The target is an aminoglycoside phosphotransferase domain-containing protein from Actinomycetes.

Target sequence: MNDQLFGELLAVAASVLPGEDMDGATLARGGSHEVVLLPGRAAVRVARSPTAAAALPRRTELLRRLAGLGLPFTVPVPLSDVTEVAGRTAVALSCAAWLERTAGWEPPAA

Starting minibinder: QSYSELREEDRKIIIDFLKKYLSPELAEILFKNPQEGLKAMSNKNGKIEFKELIKGMKKVAKLVKEYFKENGEEEESEEVEEFLKFLEKQ

Here is the predicted structure of the unmutated complex.
């Protein structure tokens, strides 16, 4: 992983979640997003392309609506608005508590 | 019936929906290790029951379908309708 890229993404995450401690953060990659992971607390998705950035508000609103359904399983819950900072579009979501409860979960490799 | 009794292609349909609309992270766990994935999905100790999984996924699919329909996304709404029909057969 590029140290400059990770530093930039940490700064984005700190801006999206002001007051959060970034110590212990790791970086994961999705197909459309970089993910700054704060285990047990939050995941910050940062769009990798203009197409992903344009779609992020609608996908985030969908997750917000799903959180209200009383599902028998936990879904990511938006913790922030979709934010633009330093030319990047990002949003914070709850870190799925289920990820911490499973023995098979491993942090994604950088 | 249970999640593990599904055909592999049917499990993939569920995994792909999770990946696209809910959680790529959960989808990966469920793909690599179904028993750990079912535990990870549960709001309680133990694994989510298959009937509860299907019921929950139907609720998700209905909301997602209507959301896309409200926003004029006819093609995506139709794709989700097909997933809902799949769930109704389970």
């Amino acid at each position: 992983m590029n140290d400059q890229l990770f530093g930039e993404l940490l700064a984005v995450a700190a801006s999206v979640l002001p007051g959060e401690d970034m110590d212990g953060a790791t970086l994961a990659r999705g197909g459309s997003h970089e993910v700054v992971l704060l285990p047990g607390r939050a995941a910050v998705r940062v769009a990798r392309s203009p197409t992903a950035a344009a779609a992020l508000p609608r996908r985030t609103e969908l997750l917000r609506r799903l959180a209200g359904l009383g599902l028998p399983f936990t879904v990511p819950v938006p913790l922030s608005d979709v934010t633009e900072v330093a030319g990047r579009t990002a949003v914070a979501l709850s870190c799925a508590a289920w990820l911490e409860r499973t023995a098979g979960w491993e942090p994604p490799a950088a | 019936q249970s999640y593990s009794e599904l055909r592999e292609e049917d499990r993939k349909i569920i995994i792909d929906f999770l990946k696209k609309y809910l959680s790529p992270e959960l989808a990966e766990i469920l793909f690599k290790n179904p028993q750990e994935g079912l535990k990870a999905m549960s709001n309680k100790n133990g694994k989510i029951e298959f009937k509860e999984l299907i019921k929950g996924m139907k609720k998700v699919a209905k909301l997602v379908k209507e959301y896309f329909k409200e926003n004029g996304e006819e093609e995506e709404s139709e794709e989700v309708e097909e997933f809902l029909k799949f769930l109704e057969k389970q």

Nothing here has been tested in an assay; all structures and effects on binding are a model's predictions.

## Candidate 1

With L63I, V64I, F68S and N71D, the design scores level with the start, which remains the reference. On the binder's fourth helix, Ile63 keeps target Leu66 but loses Arg65 and Leu69, while Ile64 meets target Leu62 as valine does. Binder Asp71 gains a salt bridge to target Arg58 as binder Glu73 loses one, so the changes may cancel.

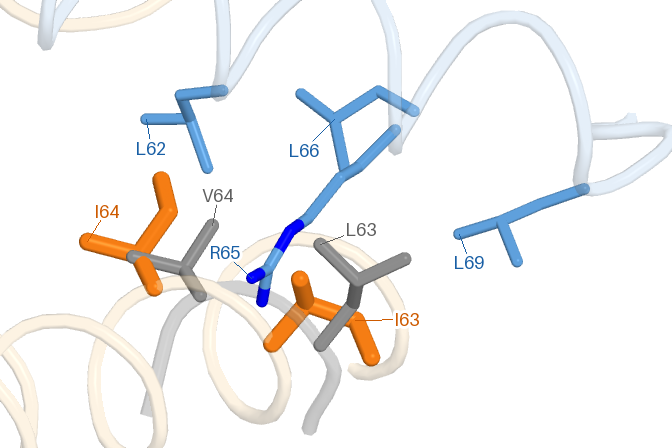
L63I and V64I beside target Leu62, Arg65, Leu66 and Leu69, with old side chains gray, new ones orange and target residues blue. Throughout, dashed lines are the polar contacts of just the one model drawn; the description keeps to bonds found in a majority of the models.

## Candidate 2

Y21Q, K59E, L63T and F68I bring a large predicted loss. In the reference, binder Tyr21 lies against target Arg59, Lys59 against target Leu71, and Leu63 against the target helix bearing Leu66. Making all three more polar or shorter may remove too much nonpolar surface, but the candidate cannot be placed reliably enough to tell.

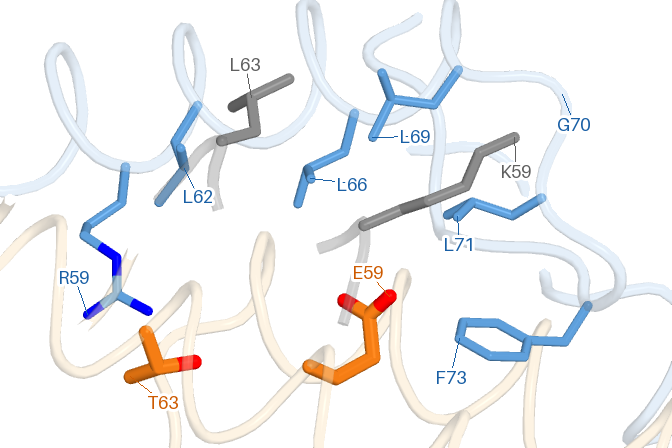
L63T and K59E overlaid on the reference pose, near target Arg59, Leu62, Leu66, Leu69 and Leu71.

## Candidate 3

The pair K39I and E73A is predicted to bind far more weakly. Binder Lys39 only grazes target Arg101, while alanine cannot make Glu73's salt bridge to target Arg58. That bridge may matter when nothing replaces it, though no dependable complex emerges to check this.

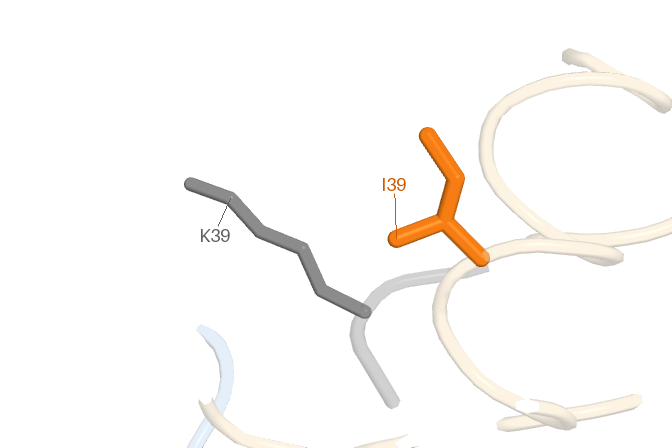
K39I overlaid on the reference pose, with no target residue close enough to draw.

## Candidate 4

S23Y with A40M leaves predicted binding about unchanged. In the binder's first loop, Tyr23 keeps target Pro76 and also reaches Trp98. On its third helix, Met40 trades target Trp98 for Arg101 and Thr102. The extra bulk is accommodated without evident benefit.

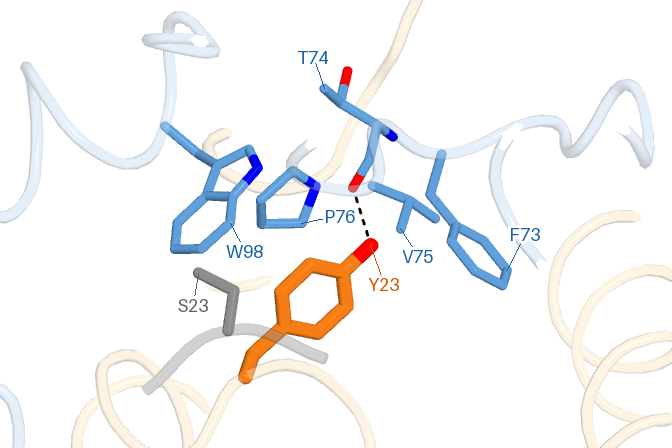
S23Y among target Phe73, Thr74, Val75, Pro76 and Trp98.

## Candidate 5

Combining Y21F and M41Q gives a poorer predicted binder. Binder Phe21 has only a faint version of tyrosine's contact with target Arg59. Binder Gln41 hydrogen-bonds to the target's Thr74 backbone but gives up methionine's contact with Phe73. A polar bond may be poor compensation for covering that ring, although either replacement could be responsible.

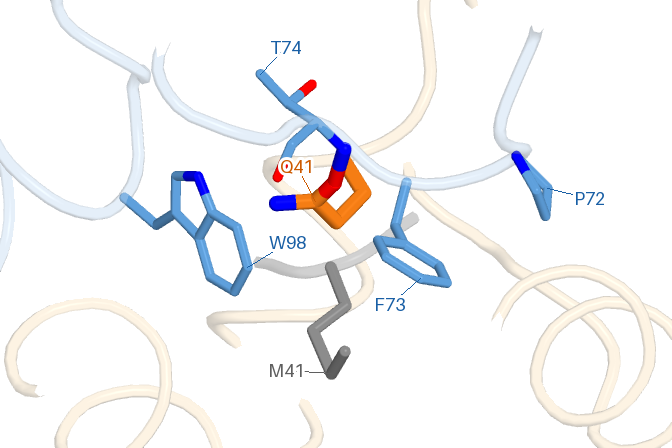
M41Q near target Pro72, Phe73, Thr74 and Trp98.

## Candidate 6

L53I and L63I score about the same as the reference. Both move a side-chain branch closer to the backbone of the binder's fourth helix: Ile53 nearly loses target Phe73, and Ile63 loses target Leu69. Meanwhile binder Tyr21 switches from target Arg59 to Leu62, and Lys19 and Pro24 pick up Arg59, perhaps offsetting the losses.

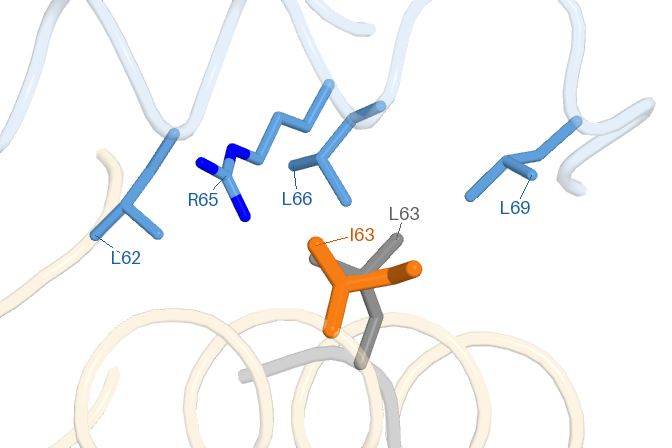
L63I facing target Leu62, Arg65, Leu66 and Leu69.

## Candidate 7

A design carrying A27V and L63I is expected to be a weaker binder. Position 27, on the binder's second helix, has no stable target contact either way. Ile63 again loses target Leu69, and binder Asn43 loses its hydrogen bond to the target's Pro72 backbone. Since L63I appears in two neutral candidates, an indirect effect of Val27 is plausible but unproven.

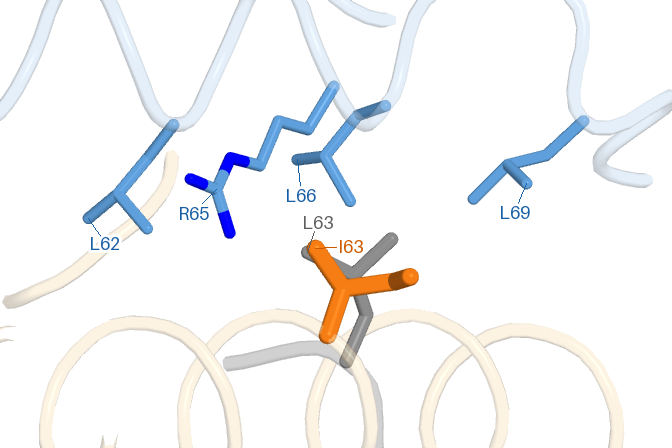
L63I with target Leu62, Arg65, Leu66 and Leu69 around it.

## Candidate 8

V60L and N71V score far below the reference. Binder Val60 sits among target Leu66, Leu71 and Phe73, where a longer leucine may not fit. Val71 also removes a polar group beside target Arg58. With no trustworthy pose, crowding remains a guess.

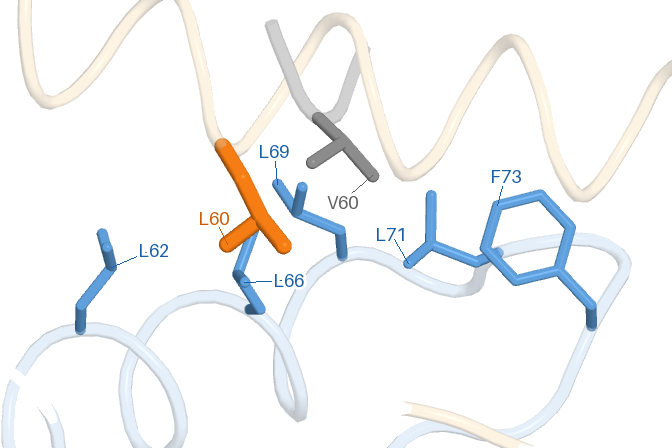
V60L overlaid on the reference pose, among target Leu62, Leu66, Leu69, Leu71 and Phe73.

## Candidate 9

For Y21D with M41V, the predicted loss is large. Binder Asp21 hardly reaches target Arg59 despite their opposite charges. Binder Val41 bonds to target Thr74 through its backbone but no longer covers Phe73. The binder shifts, and its Leu26 and Ala40 leave target Trp98. As in candidate 5, changing Tyr21 and Met41 together seems to cost useful packing.

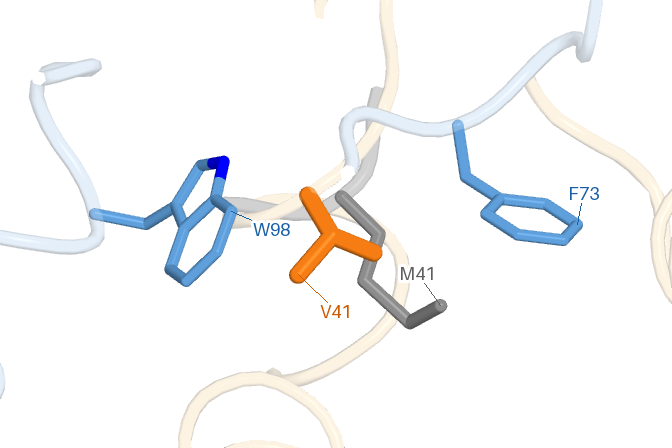
M41V near target Phe73 and Trp98.

## Candidate 10

L22Q, N43D, L63F and E73K together make a much poorer predicted binder. They put a polar group where binder Leu22 meets target Val75, a charge where Asn43 hydrogen-bonds to the target backbone, a ring in place of Leu63, and a positive charge where Glu73 pairs with target Arg58. Any of these could hurt, and the complex is too uncertain to separate them.

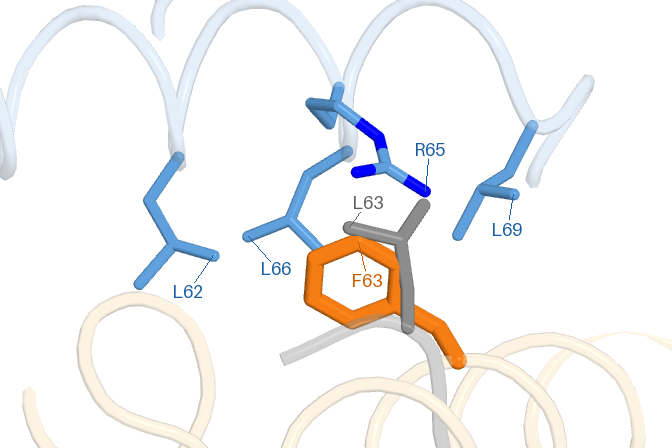
L63F beside target Leu62, Arg65, Leu66 and Leu69.

## Candidate 11

L63N plus V64I produces no clear predicted change. Binder Asn63 retains only target Leu69, losing Arg65 and Leu66, while Ile64 stays on target Leu62. Position 63 thus appears more forgiving than its hydrophobic surroundings suggest, at least alongside Ile64.

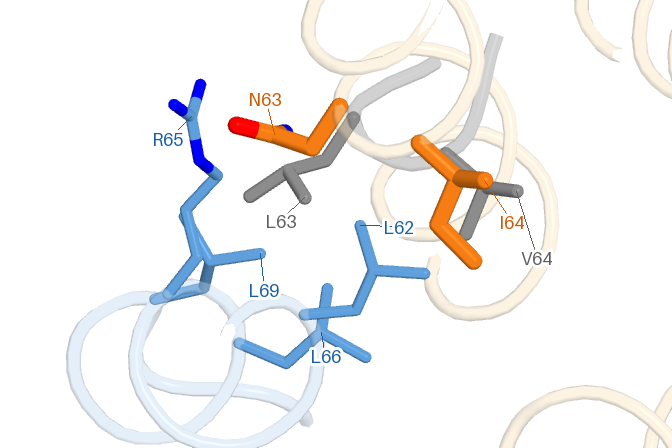
L63N and V64I opposite target Leu62, Arg65, Leu66 and Leu69.

## Candidate 12

With K59F and F68Y, the design is expected to be a far weaker binder. Binder Lys59 rests its flexible chain on target Leu71, which a rigid ring may not imitate, and Phe68 only skims target Arg58. No reliable pose is available to explain the drop.

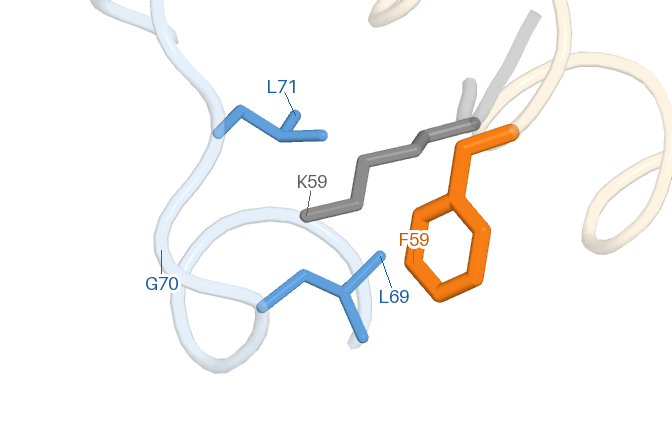
K59F near target Leu69, Gly70 and Leu71.

## Candidate 13

S23D and V60A are predicted to bind more tightly, and this candidate becomes the reference. Binder Asp23 keeps serine's contact with target Pro76. Ala60 retains target Leu71 but releases Leu66 and Phe73, while binder Leu22 gains target Leu66 and Ile29 gains Trp98. A smaller residue at 60 may let the binder settle better, consistent with candidate 8, but Asp23 could equally contribute.

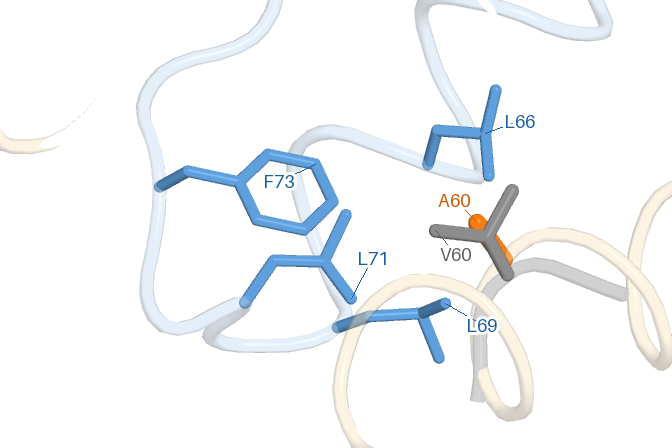
V60A among target Leu66, Leu69, Leu71 and Phe73.

## Candidate 14

E25D, N43Q, L63Y and Y67N score below the new reference. The shorter binder Asp25 loses glutamate's salt bridge to target Arg45. Binder Tyr67 spans target Arg58, Glu61, Leu62 and Arg65, whereas Asn67 keeps only Leu62. Gln43 and Tyr63 still touch the target, but the binder moves and its Glu70 separates from target Arg65. Lost reach at 25 and 67 is a reasonable explanation.

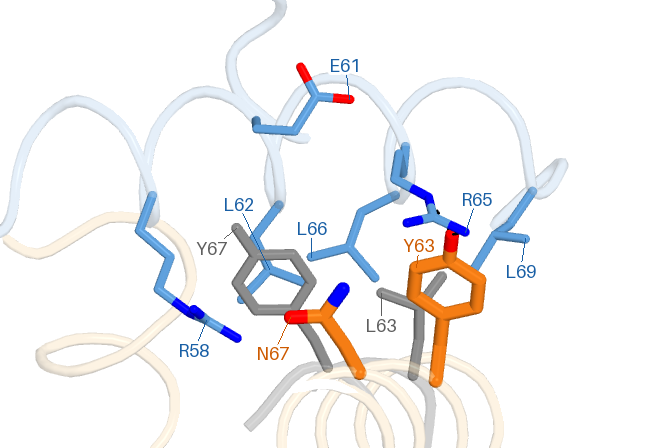
L63Y and Y67N along target Arg58, Glu61, Leu62, Arg65, Leu66 and Leu69.

## Candidate 15

Predicted binding holds steady with Q35D and K59E, and the reference stays. Position 35, on the binder's third helix, makes no lasting target contact. Binder Glu59 loses lysine's hydrogen bond to the target's Leu69 backbone and most of its contact with Leu71, suggesting that these are dispensable here.

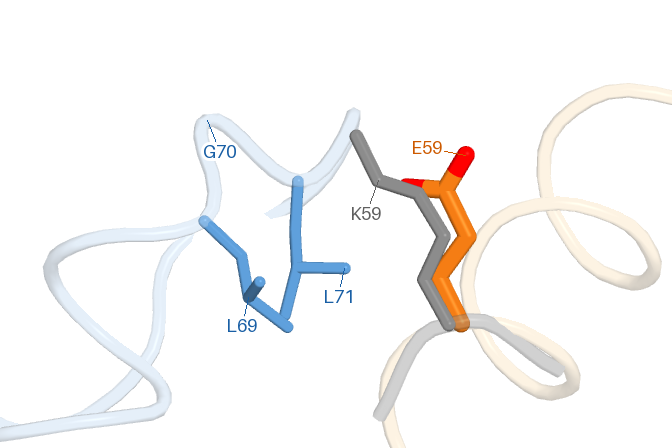
K59E next to target Leu69, Gly70 and Leu71.

## Candidate 16

I29L, N43L, I48L and Y67F yield a predicted gain, and all four are carried forward. Binder Leu43 exchanges a hydrogen bond to target Thr74 for nonpolar contact along Pro72, Phe73 and Thr74. Binder Phe67 keeps a ring against target Arg58, Leu62 and Arg65. Leu29 stays on target Trp98, and Leu48 keeps target Pro72 but loses Phe73. Better hydrophobic coverage may outweigh the loss of binder Glu25's bridge to target Arg45, though no replacement is isolated.

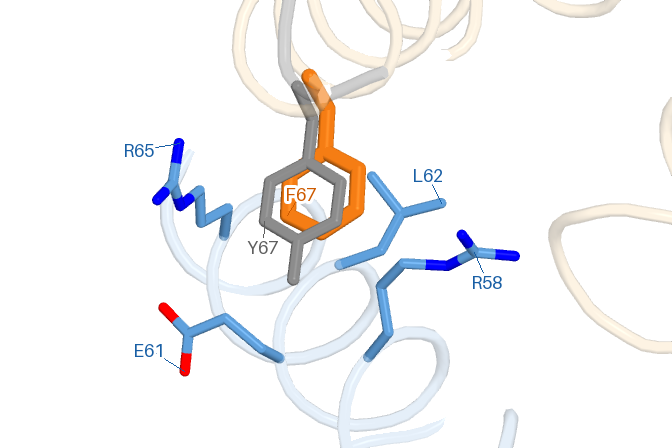
Y67F against target Arg58, Glu61, Leu62 and Arg65.

## Candidate 17

The pair L53I and G56M is predicted to bind much more weakly. Binder Met56 reaches target Pro72 and Phe73, which glycine scarcely touches. However, Ile53 leaves Phe73, binder Met41 loses its backbone bond to target Thr74, and Ala60 loses target Leu71. L53I is tolerated in candidate 6, so the likelier inference is that methionine props the surfaces apart.

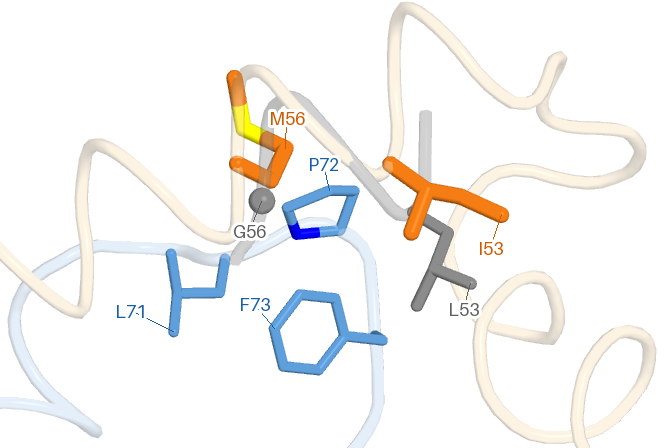
G56M and L53I beside target Leu71, Pro72 and Phe73.

## Candidate 18

Q35D with F68V is expected to be a stronger binder and becomes the reference. Binder Asp35 has no steady target contact, and Val68 only brushes target Arg58. Elsewhere, binder Asp23 gains a salt bridge to target Arg45 and Tyr21 meets target Leu62, while Leu53 and Ala60 lose contacts and Lys20 approaches the like-charged target Arg58. Q35D also appears in neutral candidate 15, hinting at Val68, but direct contacts do not explain the gain.

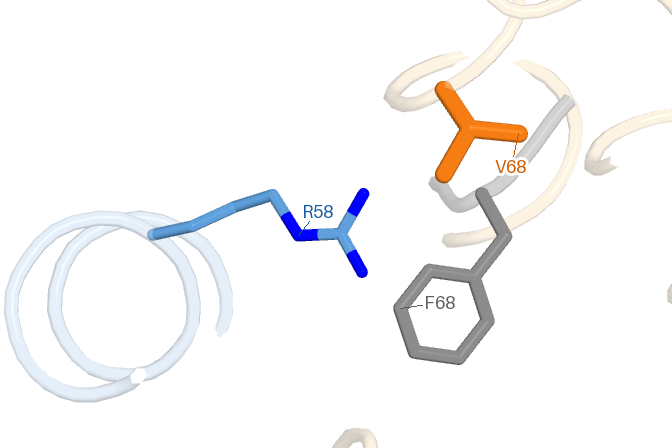
F68V near target Arg58.

## Final design and guidance

Candidate 18 is the best overall, scoring far above the start with a confidently predicted interface. It carries S23D, I29L, Q35D, N43L, I48L, V60A, Y67F and F68V.

Final sequence: QSYSELREEDRKIIIDFLKKYLDPELAELLFKNPDEGLKAMSLKNGKLEFKELIKGMKKAAKLVKEFVKENGEEEESEEVEEFLKFLEKQ

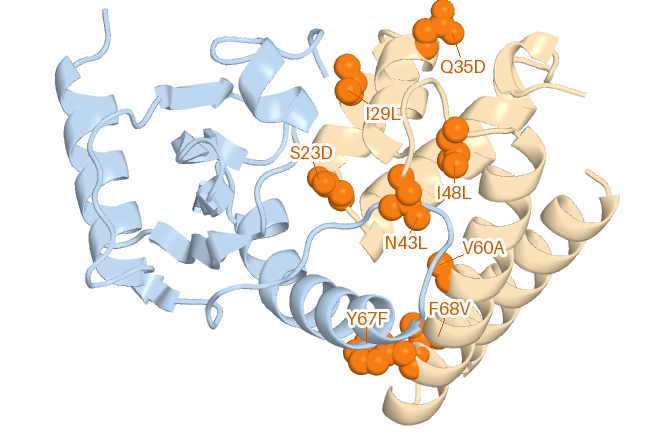
The final complex, with the target pale blue, the binder pale orange and side chains that differ from the start as orange spheres.

The predictions favor hydrophobic coverage of the target's Pro72–Val75 loop, especially Phe73, by binder Leu22, Met41, Leu43, Leu48 and Met57. Target Trp98 takes nonpolar residues at binder positions 26, 29 and 40. The target helix from Arg58 to Leu69 suits aromatic rings at binder positions 21 and 67 and aliphatic side chains at 63 and 64, with some latitude at 63.

Around this core, the modelled interface places acids against target arginines: binder Asp23 and Glu25 with Arg45, Glu36 with Arg101, Glu70 with Arg65, and Glu76 with Arg58.

The predictions also favor keeping binder positions 56 and 60 small. They argue against replacing Tyr21 and Met41 together, shortening 25 and 67, or removing an acid near target Arg58 without a substitute. Because every candidate combines replacements, these preferences are inferences, and added contacts alone do not ensure a predicted gain.